# A helical minibinder against a DinB-like protein

A threonine on a target helix lay at the centre of this site, where the first and third helices of the binder met over it. The target was a DinB-like domain-containing protein from Bacteroidota, possibly represented by just one domain, and the binder was a 67-residue miniprotein. All structures and binding changes described here came from a model's predictions, not from measurements.

Target sequence: MQLLKTTRTNFLNLLNEFSLEQINQIPEGFSNNLIWNFGHLVVTQQLLCYKLSGNKIYISDEILNKYRKGTKPEADATLEEVEELKKLAFDLIDKFEKDYTENKSMFDSYSEYPTSYNYTLKSIEDAIIFNNTHEGVHYGYALALRKAIK

Starting binder: QSPEEELQELLMELEVIAAELAAQAETAEEFFELMVKYVLENQKAGLTEEQVEAMIREMLGDDFFEQ

Computed backbone of the complex, before any changes:
Amino acid sequence: MQLLKTTRTNFLNLLNEFSLEQINQIPEGFSNNLIWNFGHLVVTQQLLCYKLSGNKIYISDEILNKYRKGTKPEADATLEEVEELKKLAFDLIDKFEKDYTENKSMFDSYSEYPTSYNYTLKSIEDAIIFNNTHEGVHYGYALALRKAIK
Amino acid sequence: QSPEEELQELLMELEVIAAELAAQAETAEEFFELMVKYVLENQKAGLTEEQVEAMIREMLGDDFFEQ
Repeated sequence: MQLLKTTRTNFLNLLNEFSLEQINQIPEGFSNNLIWNFGHLVVTQQLLCYKLSGNKIYISDEILNKYRKGTKPEADATLEEVEELKKLAFDLIDKFEKDYTENKSMFDSYSEYPTSYNYTLKSIEDAIIFNNTHEGVHYGYALALRKAIK
Repeated sequence: QSPEEELQELLMELEVIAAELAAQAETAEEFFELMVKYVLENQKAGLTEEQVEAMIREMLGDDFFEQ
């Protein structure tokens, strides 16, 4: 939980180093941009932790379908959209920490998620580990993107 | 320690090391290759090179590689 908040804080600080145009830039050698990777973190945490445990997700279908696995930037994210994602990023961590701490049983019916490398997520605890790695890897990828942004 | 436990430890380690590997990469493909190399050299879970590539692709999303 604490590491997840640290990663998102570092990513937020990275976004704040750049203009709206720069965070929408897809540099040569890359297939997406800073804002896509940030939105992807928000969406994926909701899918891994809430959807796969049989719960409602707390993001709109519009955000989900723009940033989920298999998508890429098509229309630039607007300032309003970016500010919404920044707010969601921390509100939804706070919500997950509260739900996991105070109502952990809501996650007991975890749908098994087989990965492509013969490992299956079987519990909310497995999902937390996978998601922490996923967010750290995407933050690392964003650090490589940063070096290429003009 | 079981293969699943070895894999979980590897996943937690990747979270930390990804930023360091990013410093050495100038493209998405280079970042991918550095991540794969690190995992192959450090994993004790018995993964093949193909499984390691699949793991990193799953983490990054398949389409980052196609541009």

That threonine, Thr133, shared its helix with Ile129, Val137, Gly140, Tyr141 and Lys147, and a neighbouring target loop carried Tyr117 and Tyr119. Each mutant was built on, and compared with, the best design up to that point, called the template.

## Helix 3 at the tyrosine loop

Q51K scored level with the template, which was still the starting design. Gln51, in binder helix 3, had only grazed the target's Tyr117 and Asn118. Lysine lay against Tyr117 and hydrogen-bonded to the backbone of Ser116, while binder Gln8 picked up a contact with target Ile129. The additions brought no predicted benefit, and the mutation was not kept.

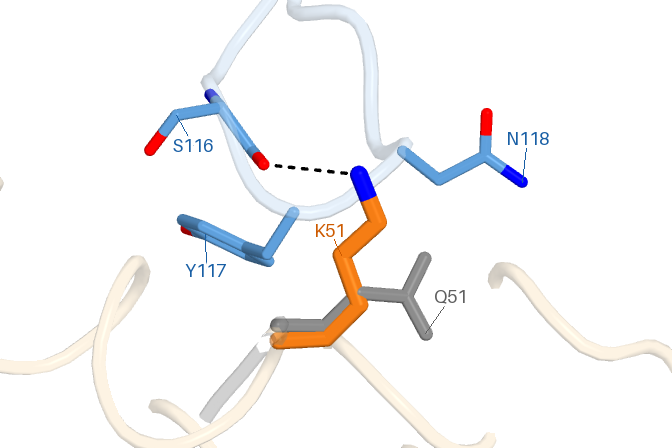
Q51K beside target Ser116, Tyr117 and Asn118, with the old side chain in gray, the new one in orange and target residues in blue. Only one of the repeated predictions is pictured each time, with dashes for its possible hydrogen bonds; some don't hold up in repeat predictions, and the text doesn't count them.

Q51S scored far below the template. Serine made only a faint contact with target Tyr117, and binder Leu14 lost its packing against Thr133. A short side chain may have left this edge of the interface poorly supported, but glutamine had hardly touched the target either, so the contacts did not account for the size of the drop.

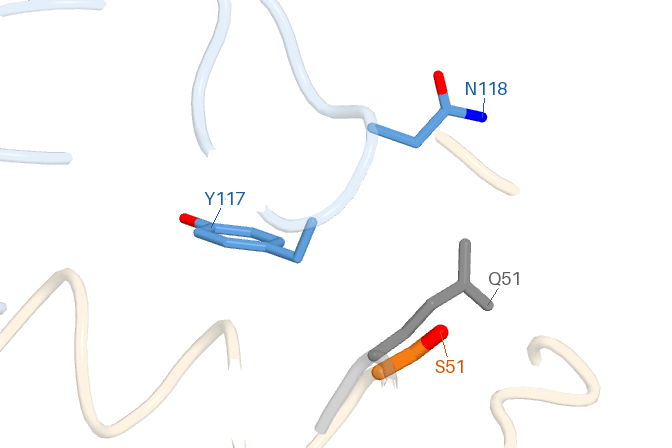
Q51S with target Tyr117 and Asn118.

## The two ends of helix 1

A23E was predicted to strengthen binding and became the template. At the C-terminal end of binder helix 1, alanine and glutamate made the same backbone hydrogen bond to target Lys147. The gains lay elsewhere, with binder Gln8 settling against Ile129 and binder Glu58 against Phe130. An acid could suit the neighbourhood of a lysine, but no salt bridge appeared in this mutant, and the cause of the improvement was unclear.

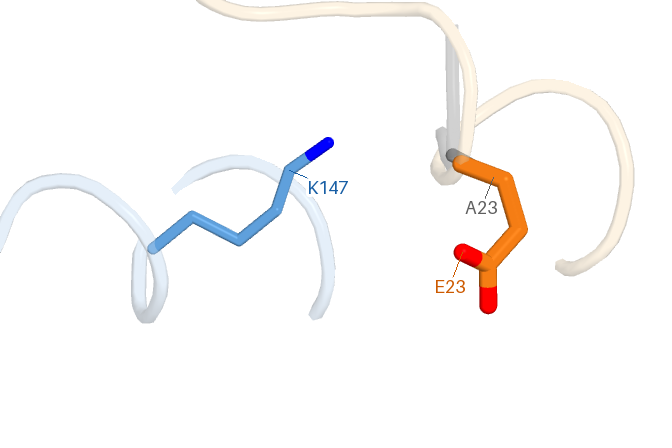
A23E next to target Lys147.

L7I scored above the new template and was carried forward with A23E. Near the start of binder helix 1, leucine had touched both Tyr117 and Tyr119 of the target, whereas isoleucine touched only Tyr119. Binder Gln8 and Leu11 now packed against that ring too. In helix 3, binder Ala54 lost its contacts with Ser116, and Glu58 its hydrogen bond to Tyr113. The change in side-chain shape may have seated helix 1 more snugly around Tyr119, outweighing those losses.

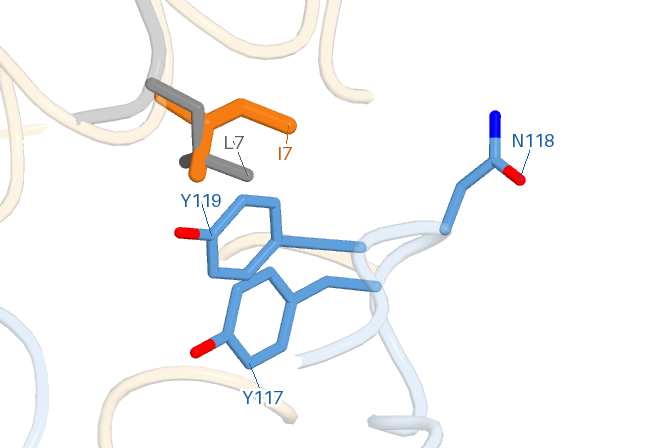
L7I with target Tyr117, Asn118 and Tyr119.

E4N made no real difference to predicted binding and was set aside. Both glutamate and asparagine, in the first turn of binder helix 1, rested on target Tyr119. That contact apparently needed neither the negative charge nor the longer side chain.

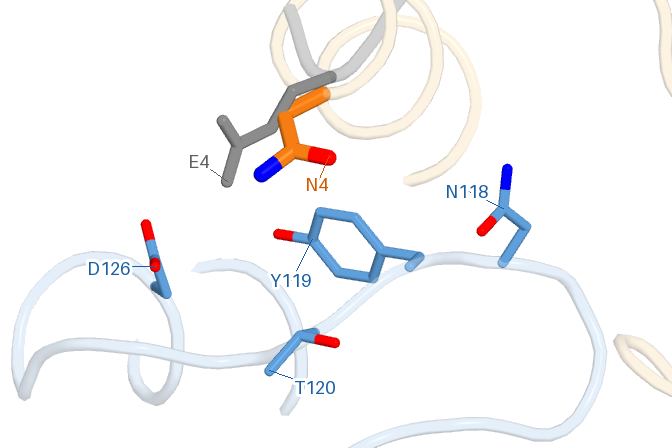
E4N near target Asn118, Tyr119, Thr120 and Asp126.

## From the tyrosine loop to the central helix

With Q51M, the design scored about the same as the template, which stayed unchanged. Binder Gln51 by now packed against target Tyr117, and methionine did likewise. Glutamine, lysine and methionine differ in charge and polarity but are all long and flexible. Their similar showing, set against that of serine, suggested that reach mattered more here than the end group.

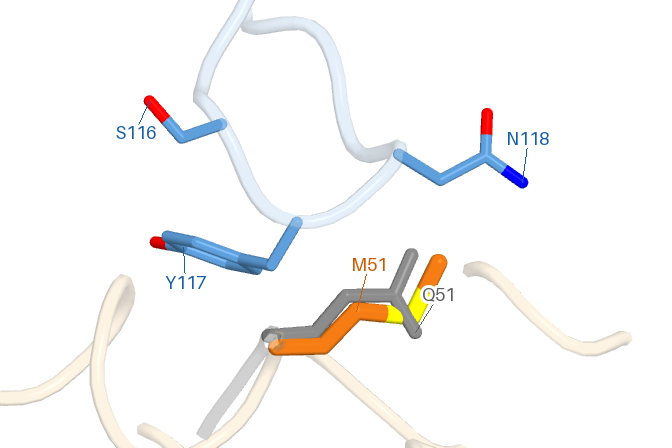
Q51M beside target Ser116, Tyr117 and Asn118.

E15Q also left predicted binding essentially unchanged and was not adopted. In the middle of binder helix 1, glutamate had lain against the target's Leu3, Asn132 and Thr133. Glutamine kept these contacts and, since its amide can donate a hydrogen bond, added one to the backbone of Asn132. The packing common to both residues probably counted for more than the charge or the extra bond.

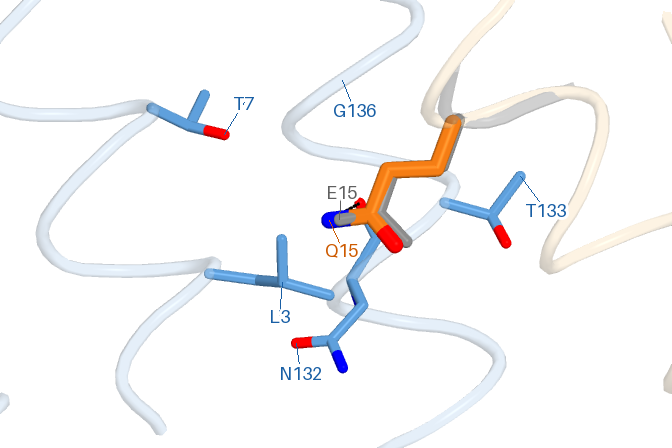
E15Q among target Leu3, Thr7, Asn132, Thr133 and Gly136.

## The binder's C-terminal loop and helix 2

D62R was predicted to weaken binding. Asp62, in the loop after binder helix 3, had brushed the target's Lys69, while arginine found no stable partner. Reversing the charge may have turned a loose attraction to that lysine into repulsion, so the template kept its aspartate.

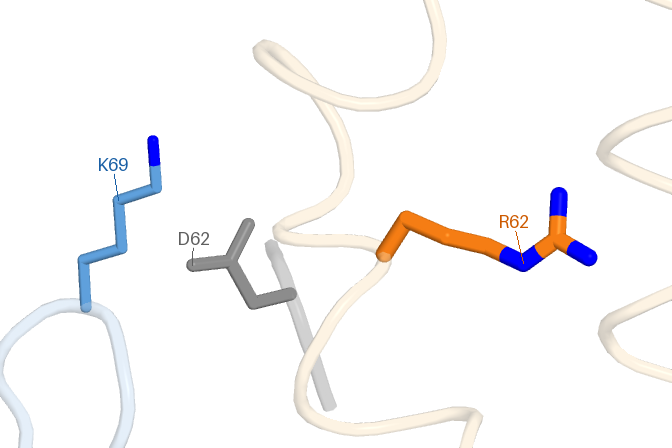
D62R near target Lys69.

F31E scored far below the template. Phe31, in binder helix 2, had covered the target's Gly140 and Tyr141. Glycine leaves a flat, exposed patch on a helix, which suits an aromatic ring. The model could not place the glutamate mutant with confidence, so there were no new contacts to compare. Losing the ring and forcing a charge onto that patch was a likely explanation.

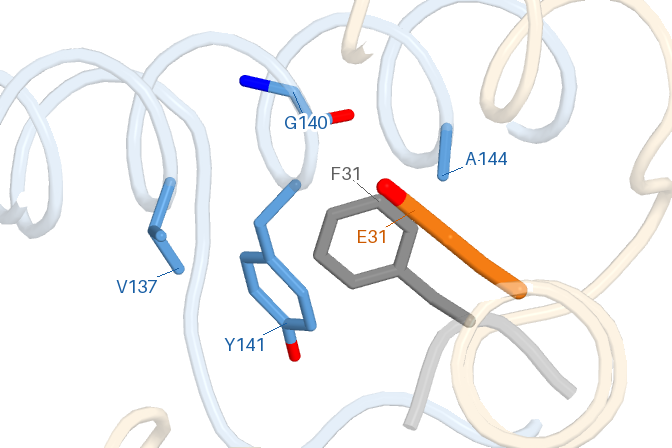
F31E with target Val137, Gly140, Tyr141 and Ala144.

## Along the central helix

The double mutant E15Q and M59L scored on a par with the template and was not kept. Binder Gln15 again added its hydrogen bond to the backbone of target Asn132. In binder helix 3, Met59 had packed against the target's Phe130, Thr133 and His134, with a backbone hydrogen bond to His138. Leucine preserved all of this and reached Val137, although binder Leu14 lost touch with Thr133. Because E15Q alone had been neutral, leucine appeared to be an adequate hydrophobic substitute for methionine.

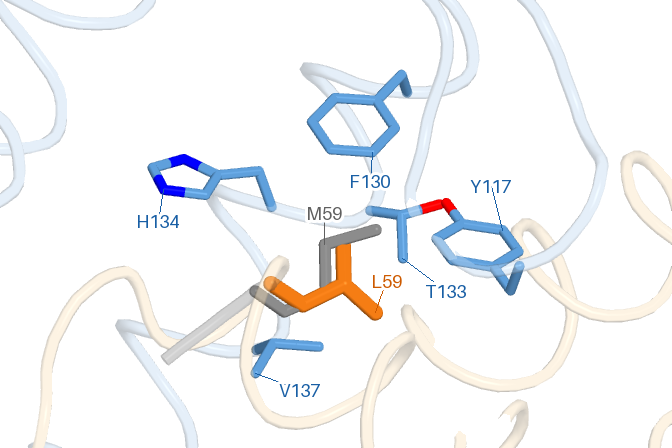
M59L with target Tyr117, Phe130, Thr133, His134 and Val137.

L11R was predicted to weaken binding sharply. Leu11, in binder helix 1, had nestled among the target's Tyr119, Ile129 and Thr133. Arginine stayed on Thr133 but left the other two, touching Phe130 and hydrogen-bonding to Tyr117 instead. Binder Ile7 and Gln8 lost their packing on Tyr119, and Gln8 its hydrogen bond to Asp126. New contacts from binder Ala54 and Met59 did not compensate. The long, charged side chain seemed to disrupt a mostly nonpolar cluster.

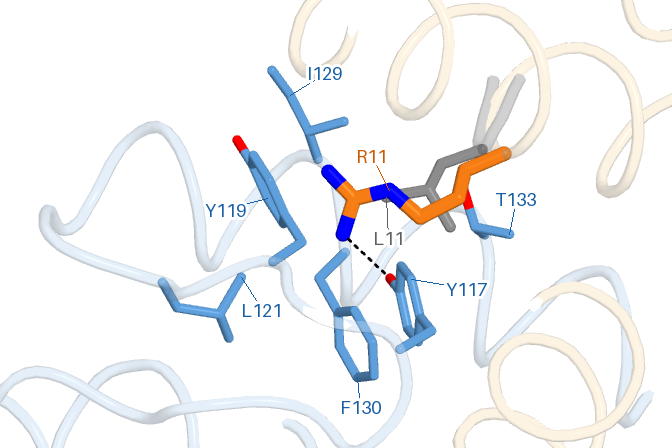
L11R among target Tyr117, Tyr119, Leu121, Ile129, Phe130 and Thr133.

For E23I, predicted binding hardly moved, and Glu23 stayed in the template. Isoleucine kept the backbone hydrogen bond from this binder position to target Lys147. Since a nonpolar residue did as well as the acid, the earlier gain over alanine was unlikely to have come from charge. A larger side chain might have been enough, though the contacts did not show why.

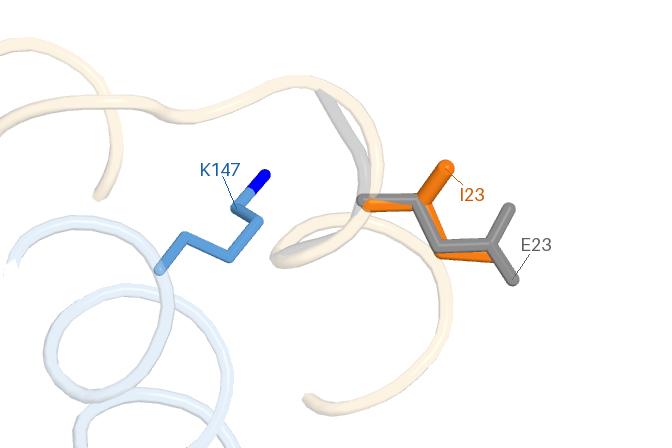
E23I next to target Lys147.

L11I fell far below the template despite being a conservative mutation. Isoleucine retained binder Leu11's contacts with target Tyr119 and Thr133 but missed Ile129, which binder Met12 touched instead. Binder Met59 gained a backbone hydrogen bond to His134. However, the binder lost the Gln8 bond to Asp126, the Leu14 packing on Thr133 and the Glu15 packing on Asn132. Both mutations at position 11 had thus given up its contact with Ile129 and the nearby Asp126 bond, suggesting that leucine's shape, beyond its hydrophobicity, positioned helix 1.

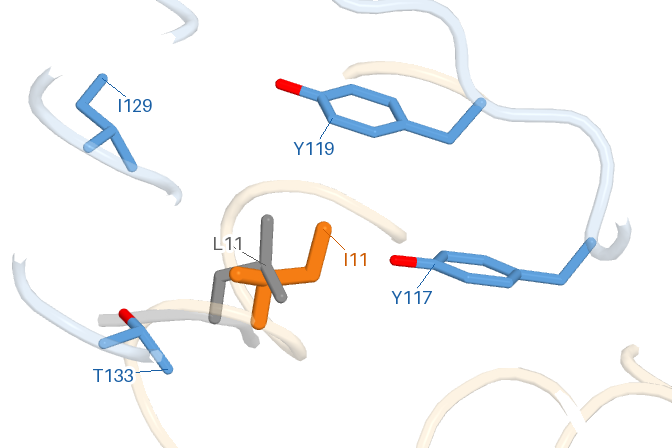
L11I with target Tyr117, Tyr119, Ile129 and Thr133.

A large predicted weakening of binding followed M59S. Where binder Met59 had filled the space against target Phe130, Thr133 and His134, serine only skimmed those residues, along with Val137 and His138. Binder Ala54 gained packing on Tyr117, and Leu60 a backbone hydrogen bond to His138. Given that leucine had been tolerated, the likely problem was the loss of nonpolar bulk.

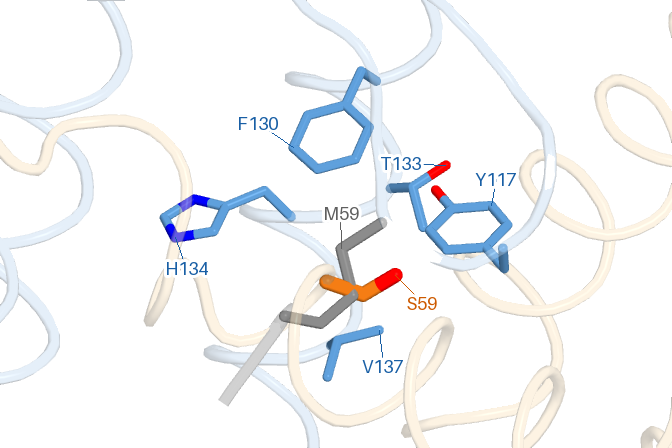
M59S with target Tyr117, Phe130, Thr133, His134 and Val137.

A18H scored far below the template. Ala18, in binder helix 1, had sat against target Val137, near Gly136 and Gly140, where the two helices could approach closely. No reliable binding arrangement emerged for the histidine mutant. Its ring was probably too large for the gap.

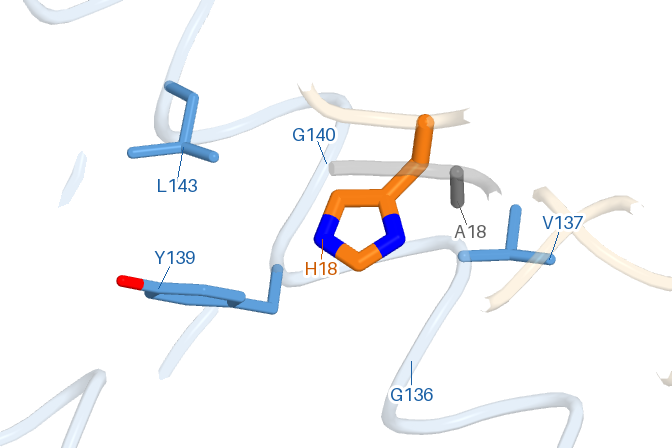
A18H facing target Gly136, Val137, Tyr139, Gly140 and Leu143.

## The helix 1 tip and the lysine loop

A22G and D63H together scored above the template and were both kept. Binder Ala22 had packed on the target's Gly140, Leu143 and Ala144. Glycine traded that packing for a backbone-to-backbone hydrogen bond with Ala144 and retained the bond to Lys147. Next to it, binder Glu23 now touched Leu143 and formed a salt bridge with Arg146, perhaps because removing the methyl group let the helix tip move closer.

In the binder's C-terminal loop, Asp63 had made a backbone hydrogen bond to target Ser31, whereas histidine lay against Gly70 and Lys72. Binder Met59 also gained contact with Val137. Neither mutation was tested alone, so the improvement could not be assigned to either one.

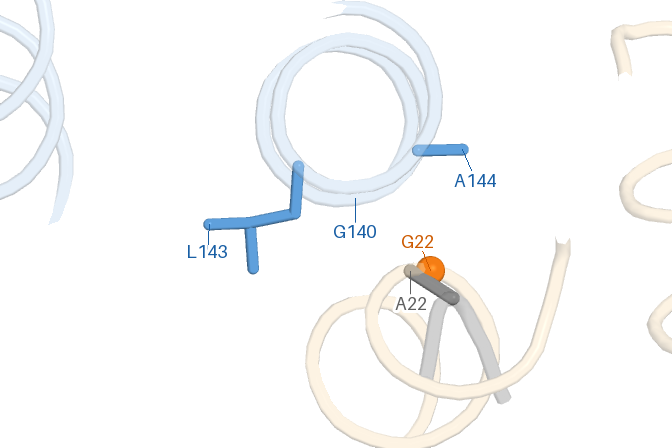
A22G with target Gly140, Leu143 and Ala144.

## The interface as a whole

The best design combined L7I, A22G, A23E and D63H. It scored far above the starting binder, and its interface was predicted with confidence.

Final binder: QSPEEEIQELLMELEVIAAELGEQAETAEEFFELMVKYVLENQKAGLTEEQVEAMIREMLGDHFFEQ

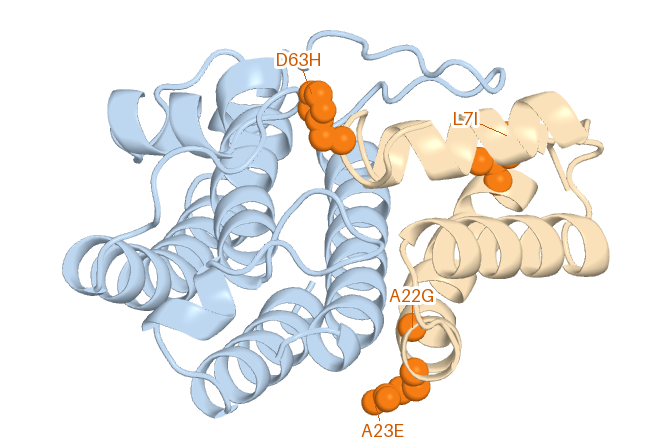
The final complex, with the target in pale blue, the binder in pale orange and side chains that differ from the start as orange spheres.

The predictions favored a closely fitted, nonpolar core along the target's central helix. On the binder, this meant leucine at position 11 against Tyr119, Ile129 and Thr133, methionine or leucine at 59 against Phe130 and His134, a small alanine at 18 against Val137, and phenylalanine at 31 over Gly140 and Tyr141. At the target's tyrosine loop, they favored isoleucine over leucine at binder position 7 and a long side chain at 51. Toward the edges, they favored glutamate or isoleucine at 23, and glycine at 22 paired with histidine at 63. Binder positions 4 and 15 tolerated an amide in place of the acid.

The changes the predictions disfavored were a charge at binder positions 11 or 31, isoleucine's branching at 11, added bulk at 18, shortening to serine at 51 or 59, and arginine at 62 near the target's Lys69.